A nanobody against an actinomycete sigma-E factor

The target is an RNA polymerase sigma-70 factor of the sigma-E family from Actinomycetes, possibly just one domain of it: MSDRPDEGYREYVDARLPALQRLAYLLCHDRHRADDLIQEALIKLYLRWDRARAASDLHAYARTTLVRTFLSERRTNWARRVVLVDRLPDEAATTDPDAASGVAVRAALATLPPRQRAVIVLRYYSDLSVEETGQTLGCAAGTVKSQTAKGLAALRRALPDVEPNGAATTRTRS

The starting binder is a nanobody (VHH): DVQLQESGGGLVQAGGSLRLSCAASGSISRFLVMGWWRQAPGKEREFVARIAIGGLKRLADSVKGRFTISIDSAENTLALQMNRLKPEDTAVYYCFANNGDEYWGQGTQVTVSS

Predicted starting complex, target first:
């Protein structure tokens, strides 16, 4: 083997790895699990490089590889291991962790079922349309919409910006 | 890395309004949470408002009904509209964002005279 990997593959990884790492970290709430996910996704991308480079959008192909790898692992003990291997996300020891910390938001995301978490992250962090999200996840637009609604409802419960029985404004007349 | 720059602070009479803006390097949609904190002289820094992923908003009880938080995608800015300002709103207002790492702006002074 030459001492240089495929130059196109290496150039892509050098340019885009930080973006893929951030996405992996949002899907997994601990760094070791995110690193494992990235390594597996990069191996898959390397083995599929001819298809990946021929795709109309290489980064979308890589992102799909990452997210589908994440979801396929949820059928194994890996998803359970991710939750059990790391301690619960440490809420910041700051004066107001809900207000100041992505830790609280990431912890809330971690409470979502894996598919709902992926949908929320793709829709709102990666800024994908319903259609693009469906293509990434291999599901219909209706499924994306329903998982979005369920995911947002679950986030509202985990990030108490409204009372459990509705908005705070509905309790008091202004 | 990410840089946050606040603007829109100043001196205003009680009952008046100000609009704070926070420009972020990169896309606003790449953050888990963005928001505003404030610190009055001699006091602890306190939460004002935030928008979390999915557009989930929260405002501190002391500013509900008077302040509005929003993202302007066209301007790539986070905004805080402050109406019916009171002298106790006098503080340095800080923009905050988190994308896995925490970022803080330099702060902008808001002074509300009675």

Residues are numbered sequentially along each chain, without an antibody numbering scheme. All structures and binding effects here are computed, not observed.

The site combines a largely hydrophobic helical surface with neighbouring loops rich in acidic residues. In the starting model, the binder's CDR1 sets L32 against target L26, V105 and R106, with binder V33 also on V105. In CDR2, I53 rests on target I120 and Y124, and L56 on target L155 and R156. Binder R50 forms a salt bridge with target D98, and binder K57 hydrogen bonds to target D161 through the backbone. Framework W37 and F47, with F96 of CDR3, cover the target loop from A99 to S101.

Each trial makes one or more swaps in the best binder so far, the incumbent, and is judged against it.

Trial 1 combines L32F, R50H and I53A, and the variant is predicted to perform worse than the starting incumbent. It has no reliable docked position, so only the old contacts can guide us. Phenylalanine puts a ring where leucine meets target V105, histidine is too short and weakly charged to replace arginine at target D98, and alanine gives up most of the side chain lying on target I120 and Y124. Any of these could be responsible.

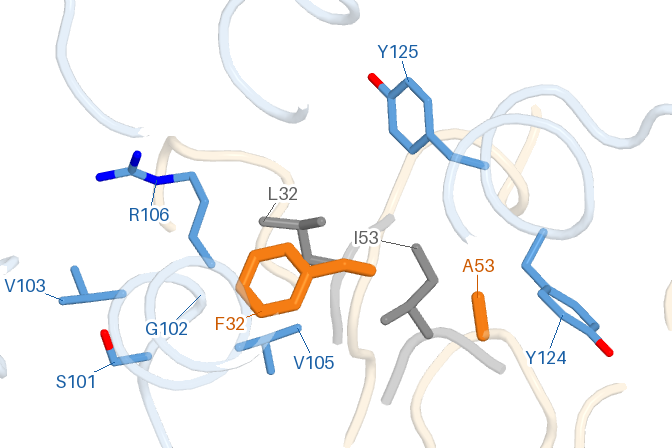
L32F and I53A overlaid on the earlier pose near target V105, R106 and Y124, with old side chains gray, new ones orange and target residues blue. Throughout, dashed lines are the polar contacts of just the one model drawn; some don't hold up in repeat predictions, and the text doesn't count them.

Trial 2 introduces L32M alone, and predicted binding declines. Again the model cannot place the binder with confidence. Methionine is hydrophobic too, but longer and more flexible than leucine, which suggests that the patch formed by target L26, V105 and R106 prefers a compact, branched side chain.

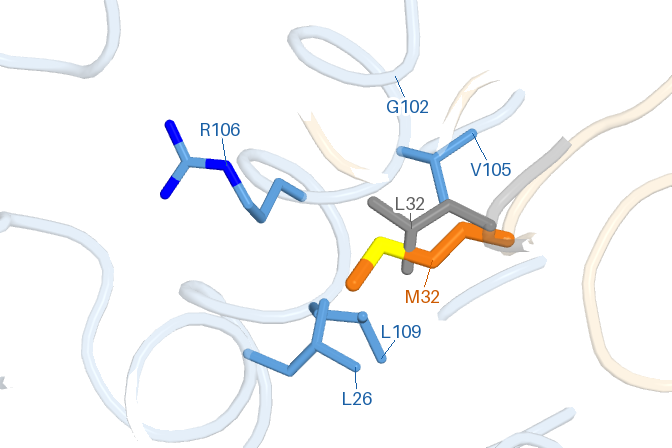
L32M overlaid on the earlier pose, with target L26, V105, R106 and L109.

Once S27H, L32I and N99Q are made in trial 3, the predicted interaction strengthens, and this becomes the incumbent. The binder shifts: I32 keeps target L26 and V105 and trades R106 for G102 and Y125, while framework F47 picks up target A100. Binder position 27 has no lasting contact before or after, and position 99 still only grazes target R22 and Y125. The branched isoleucine is a plausible source of the gain, but it is not tested alone.

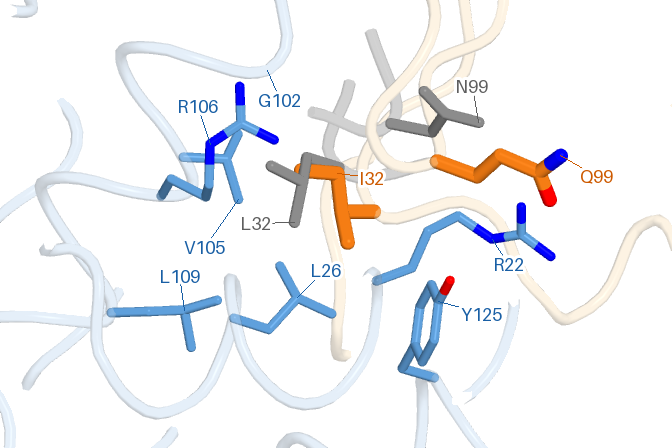
L32I and N99Q, with target R22, L26, G102, V105 and Y125.

With S29K introduced in trial 4, predicted affinity holds about steady, and the incumbent stays. The CDR1 serine only skims target Y124, Y125 and D127, whereas lysine reaches far enough to lie against D127. But the pose moves and binder F47 leaves target A100, perhaps cancelling any benefit.

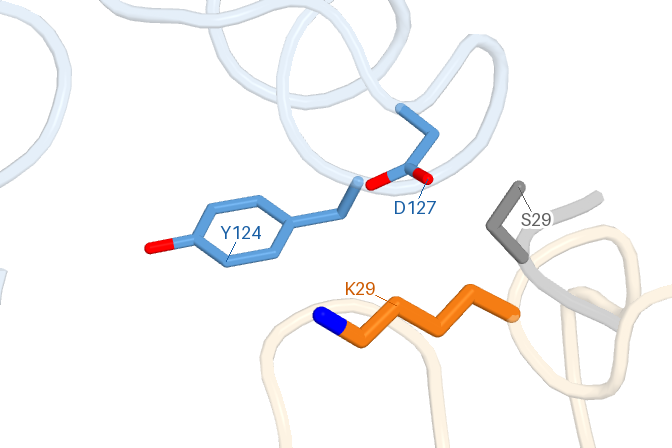
S29K, with target Y124 and D127.

In trial 5 the binder is altered by S29K, R50H and F96L. Its modelled grip tightens, and all three are carried forward. This time K29 forms a salt bridge with target D127. Binder R50 has already lost its original bridge and merely brushes target L159 and P160, so histidine, lightly touching target A100, sacrifices little. Binder L96 settles against A100 more closely than phenylalanine does. Since S29K alone makes no clear difference, the gain seems to need one or both of its companions.

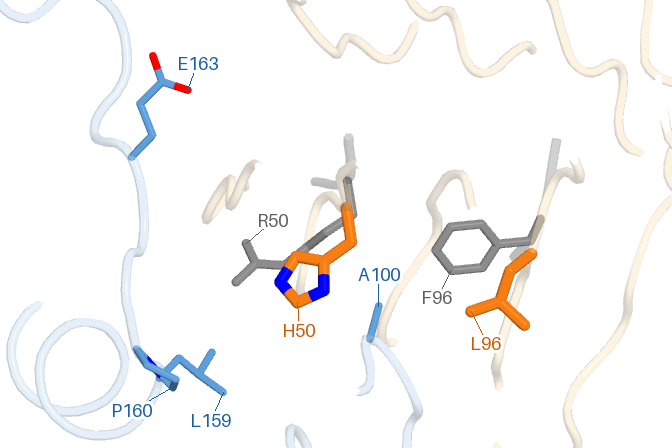
R50H and F96L, with target A100, L159, P160 and E163.

Trial 6 makes R30G in CDR1, and the variant is predicted to outperform the incumbent, which it replaces. Arginine makes only glancing contact with target Y125, and glycine is similarly peripheral to Y124 and Y125. The contacts do not explain the gain, though shedding a bulky side chain or freeing the backbone may help the loop settle.

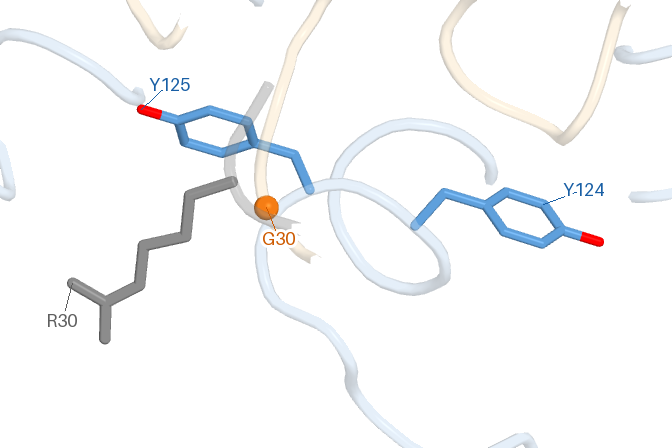
R30G, with target Y124 and Y125.

When L56S and L96Y enter in trial 7, predicted binding declines sharply, and no dependable pose emerges. Serine removes the hydrophobic side chain that lies along target L155 and R156. Tyrosine adds a large ring at binder position 96, which has no persistent contact in the current model. Losing L56 is the more obvious liability, but the two effects cannot be separated.

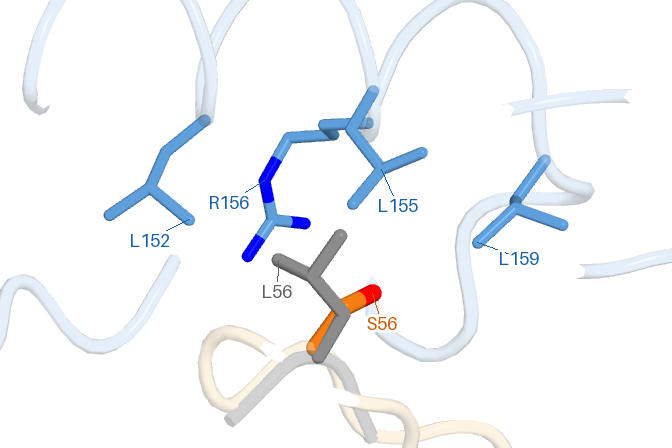
L56S overlaid on the earlier pose, with target L152, L155, R156 and L159.

Once G54F is made in trial 8, the predicted interaction is severely undermined. The glycine sits at the tip of CDR2, just grazing target Y124 and L152, and the variant cannot be docked convincingly. There may be no room for a side chain here, or the turn may need a backbone conformation that glycine adopts most easily.

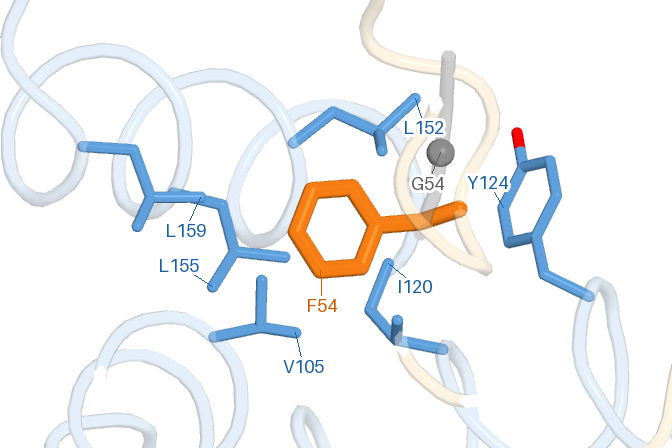
G54F, with target I120, Y124, L152 and L155.

With Q99L introduced in trial 9, predicted affinity rises, giving a new incumbent. This CDR3 position makes the same backbone hydrogen bond to target Y125 before and after, so no new contact accounts for the result. A nonpolar side chain may simply be more comfortable than an amide beside the tyrosine ring.

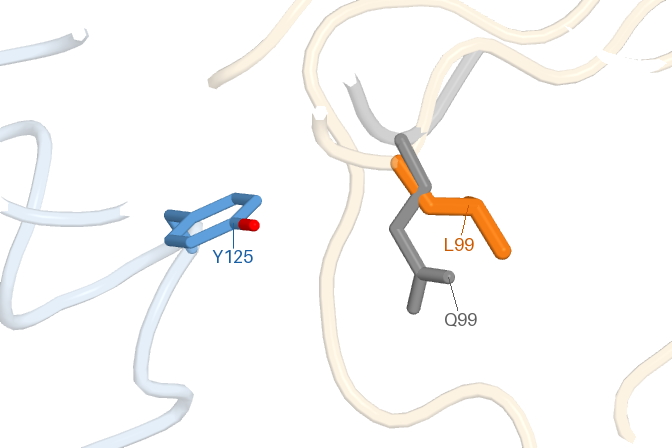
Q99L, with target Y125.

Trial 10 alters the binder by G54V and E102N. Its modelled grip loosens greatly, and its placement becomes uncertain. Binder E102 has only a faint contact with target G102 at this stage. Valine is much smaller than phenylalanine, yet could still crowd target Y124 and L152 or strain the turn. That fits trial 8, although E102N may share the blame.

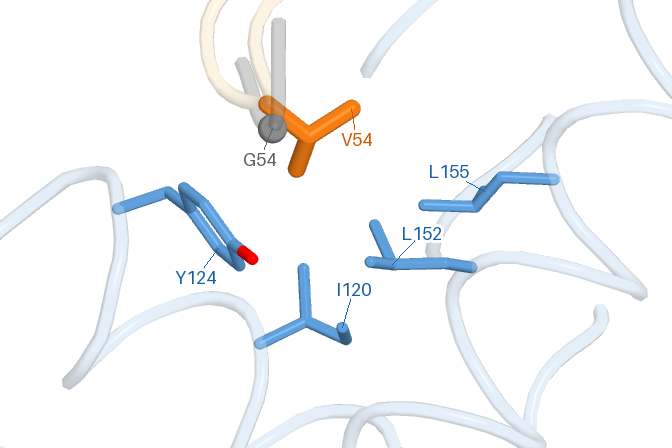
G54V, with target I120, Y124, L152 and L155.

Trial 11 pairs V33I with G55N, and the variant is predicted to do better than the incumbent, so both are kept. Binder position 33 goes from resting on target S101 to light contact with A99, G102 and V105. In CDR2, N55 lies against target Y124, where glycine offers nothing steady. Elsewhere, binder W37 gains target A100 and a hydrogen bond to the backbone of target D98, and binder L56 reaches target V162, while I32 lets go of target Y125. The benefit looks distributed and cannot be assigned to either swap.

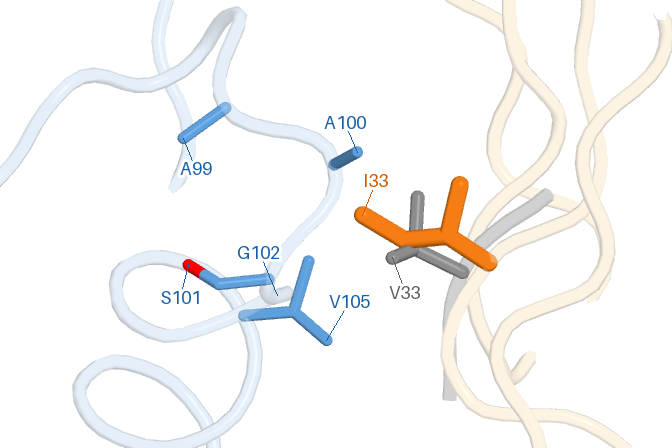
V33I, with target A99, S101, G102 and V105.

When I32F, R58K and G100D are introduced in trial 12, predicted binding drops steeply. The binder shifts, with F32 reaching target Y25 and L109 but leaving V105. Binder D100 also meets Y25, where glycine only skirts target R22. In CDR2, lysine keeps the salt bridge to target D98 but loses the arginine's contacts with target P97 and D161 and its hydrogen bond to the P160 backbone. Binder W37 comes off the target loop too. Charge alone seems a poor substitute for arginine's broad guanidinium group, though all three swaps remain suspects.

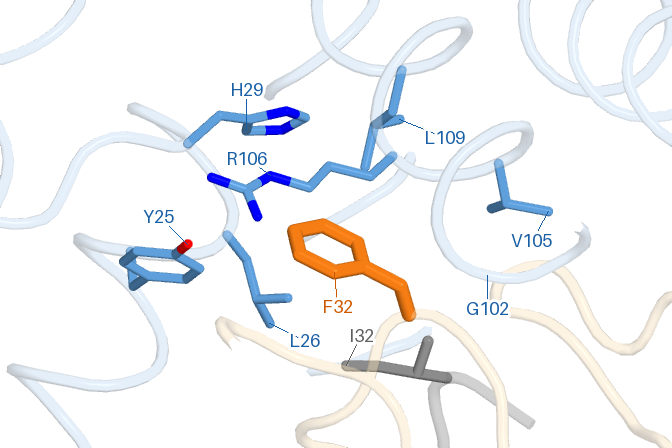
I32F, with target Y25, L26, V105, R106 and L109.

Once K57R, N98V and E102Y are made in trial 13, the interaction is predicted to be much weaker. Binder K57 lies against target E163 and pairs with it backbone to backbone, while arginine holds no stable contact. Valine lacks the amide of binder N98, and the hydrogen bonds to the backbone of target A100 and S101 disappear. Binder Y102 exchanges glutamate's hold on those residues for hydrogen bonds to the backbone of target A99, G102 and V103. The pose moves, and binder R45 finds target D98 as W37 and F47 lose it. The new contacts apparently do not repay the old.

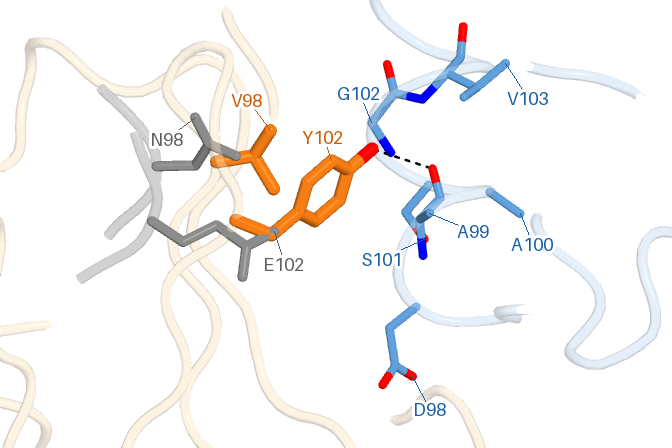
E102Y and N98V, with the target stretch from D98 to V103.

With G30R restoring the original arginine in trial 14, predicted affinity falls a long way. Unlike glycine, arginine hydrogen bonds to the backbone of target Y125, but the binder moves: its I32 loses target R106, W37 loses target A100, and A52 loses target V105. Together with trial 6, this suggests that arginine here interferes with the seating of the whole binder, even when it finds a partner.

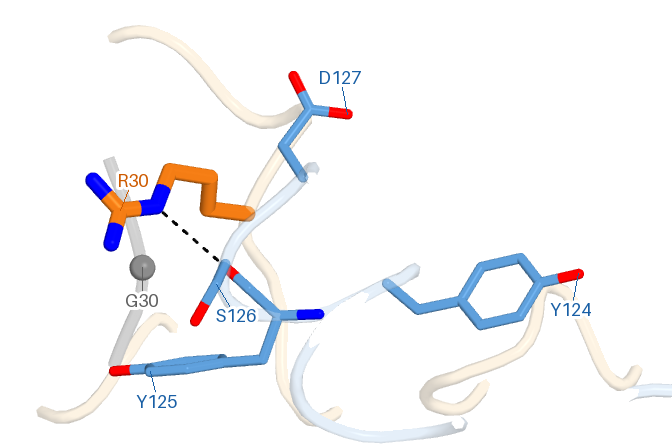
G30R, with target Y124, Y125, S126 and D127.

In trial 15 the binder is altered by K29S and L99N, both returns to starting residues. Its computed grip loosens markedly. Serine scarcely reaches target D127, while asparagine retains the backbone hydrogen bond to target Y125. Binder I32 and A52 lose target V105, and W37 loses its hydrogen bond to target D98. The result agrees with trial 9 in favoring leucine over an amide, but the lysine's share is unresolved.

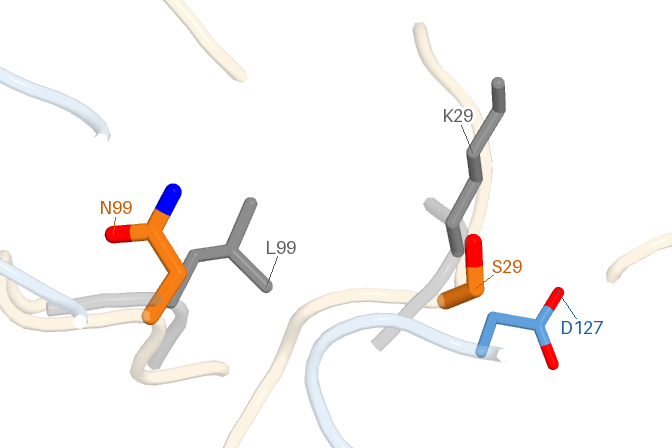
L99N and K29S, with target D127.

Trial 16 brings L56K, R58Q and G100S, and the variant is predicted to perform far worse than the incumbent, with no trustworthy pose. Lysine replaces the leucine on target L155, R156 and V162, putting a positive charge near the arginine. Glutamine cannot form binder R58's salt bridge with target D98. Binder G100 is marginal to the interface, so the CDR2 swaps are the likelier causes.

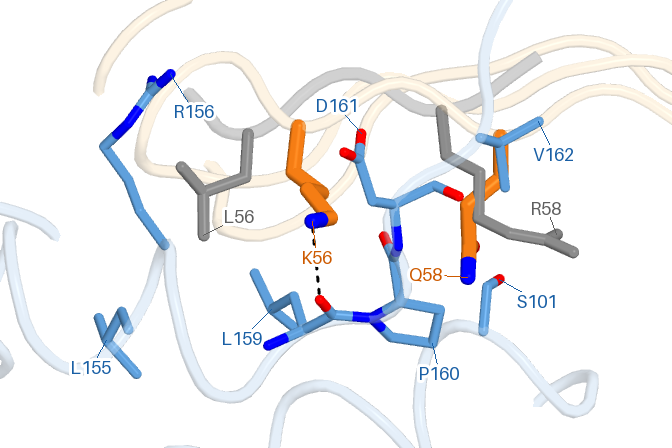
L56K and R58Q, with target L155, R156, P160, D161 and V162.

When K29M, G54M and R58N are introduced in trial 17, predicted binding declines heavily, and the model finds no convincing arrangement. The swaps remove the charge beside target D127, add bulk near target Y124 and L152, and substitute a short neutral side chain for the arginine between target D98 and P160. Each is a plausible cost, and none is isolated.

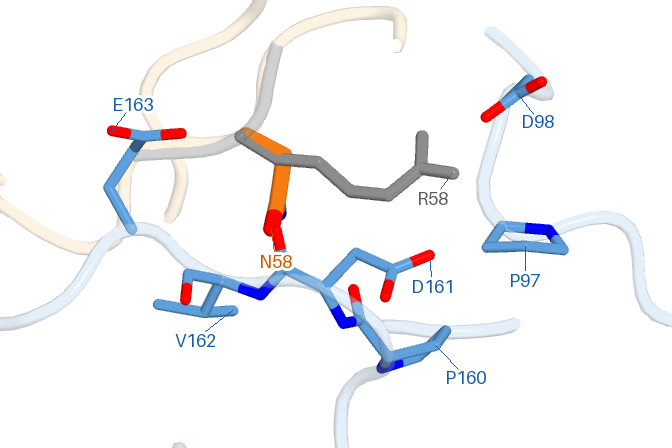
R58N overlaid on the earlier pose, with target P97, D98, P160 and D161.

The best design is the incumbent from trial 11, carrying S27H, S29K, R30G, L32I, V33I, R50H, G55N, F96L and N99L. It has a confidently modelled interface and is predicted to bind far better than the start.

Its sequence is: DVQLQESGGGLVQAGGSLRLSCAASGHIKGFIIMGWWRQAPGKEREFVAHIAIGNLKRLADSVKGRFTISIDSAENTLALQMNRLKPEDTAVYYCLANLGDEYWGQGTQVTVSS

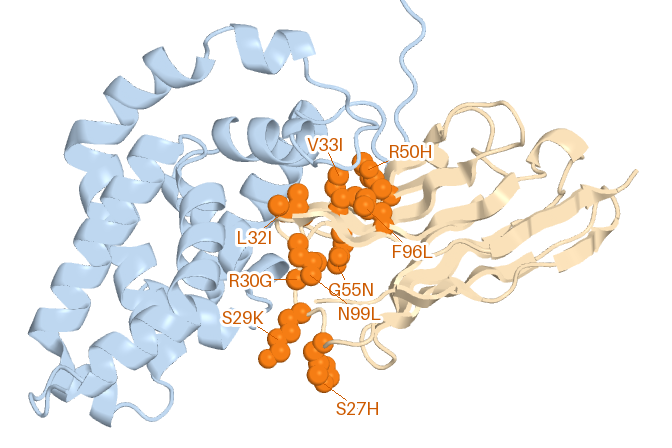
The final complex, with the target pale blue, the binder pale orange and side chains that differ from the start as orange spheres.

On the target's helices, the predictions favor branched aliphatic side chains: binder I32 on target L26, V105 and R106, binder I53 on target L109, I120, V121 and Y124, and binder L56 on target L155, R156 and V162. Along the target's loops, they favor a binder that engages the backbone as well as the acidic side chains. Its R58 links target D98 with P160, its K57 follows target E163, and its W37, N98 and E102 hold the target stretch from D98 to S101. Much of this rests on modelled contacts and grouped swaps, as does the case for binder K29 and N55.

Single swaps give the clearest guidance, favoring glycine at binder positions 30 and 54 and leucine over glutamine at 99. The predictions argue against arginine at 30, added bulk at 54 and methionine at 32. Less directly, they discourage an aromatic ring at 32, a polar residue at 56 and replacing R58. An extra contact appears to be worth little if it unseats the binder from the rest of the site.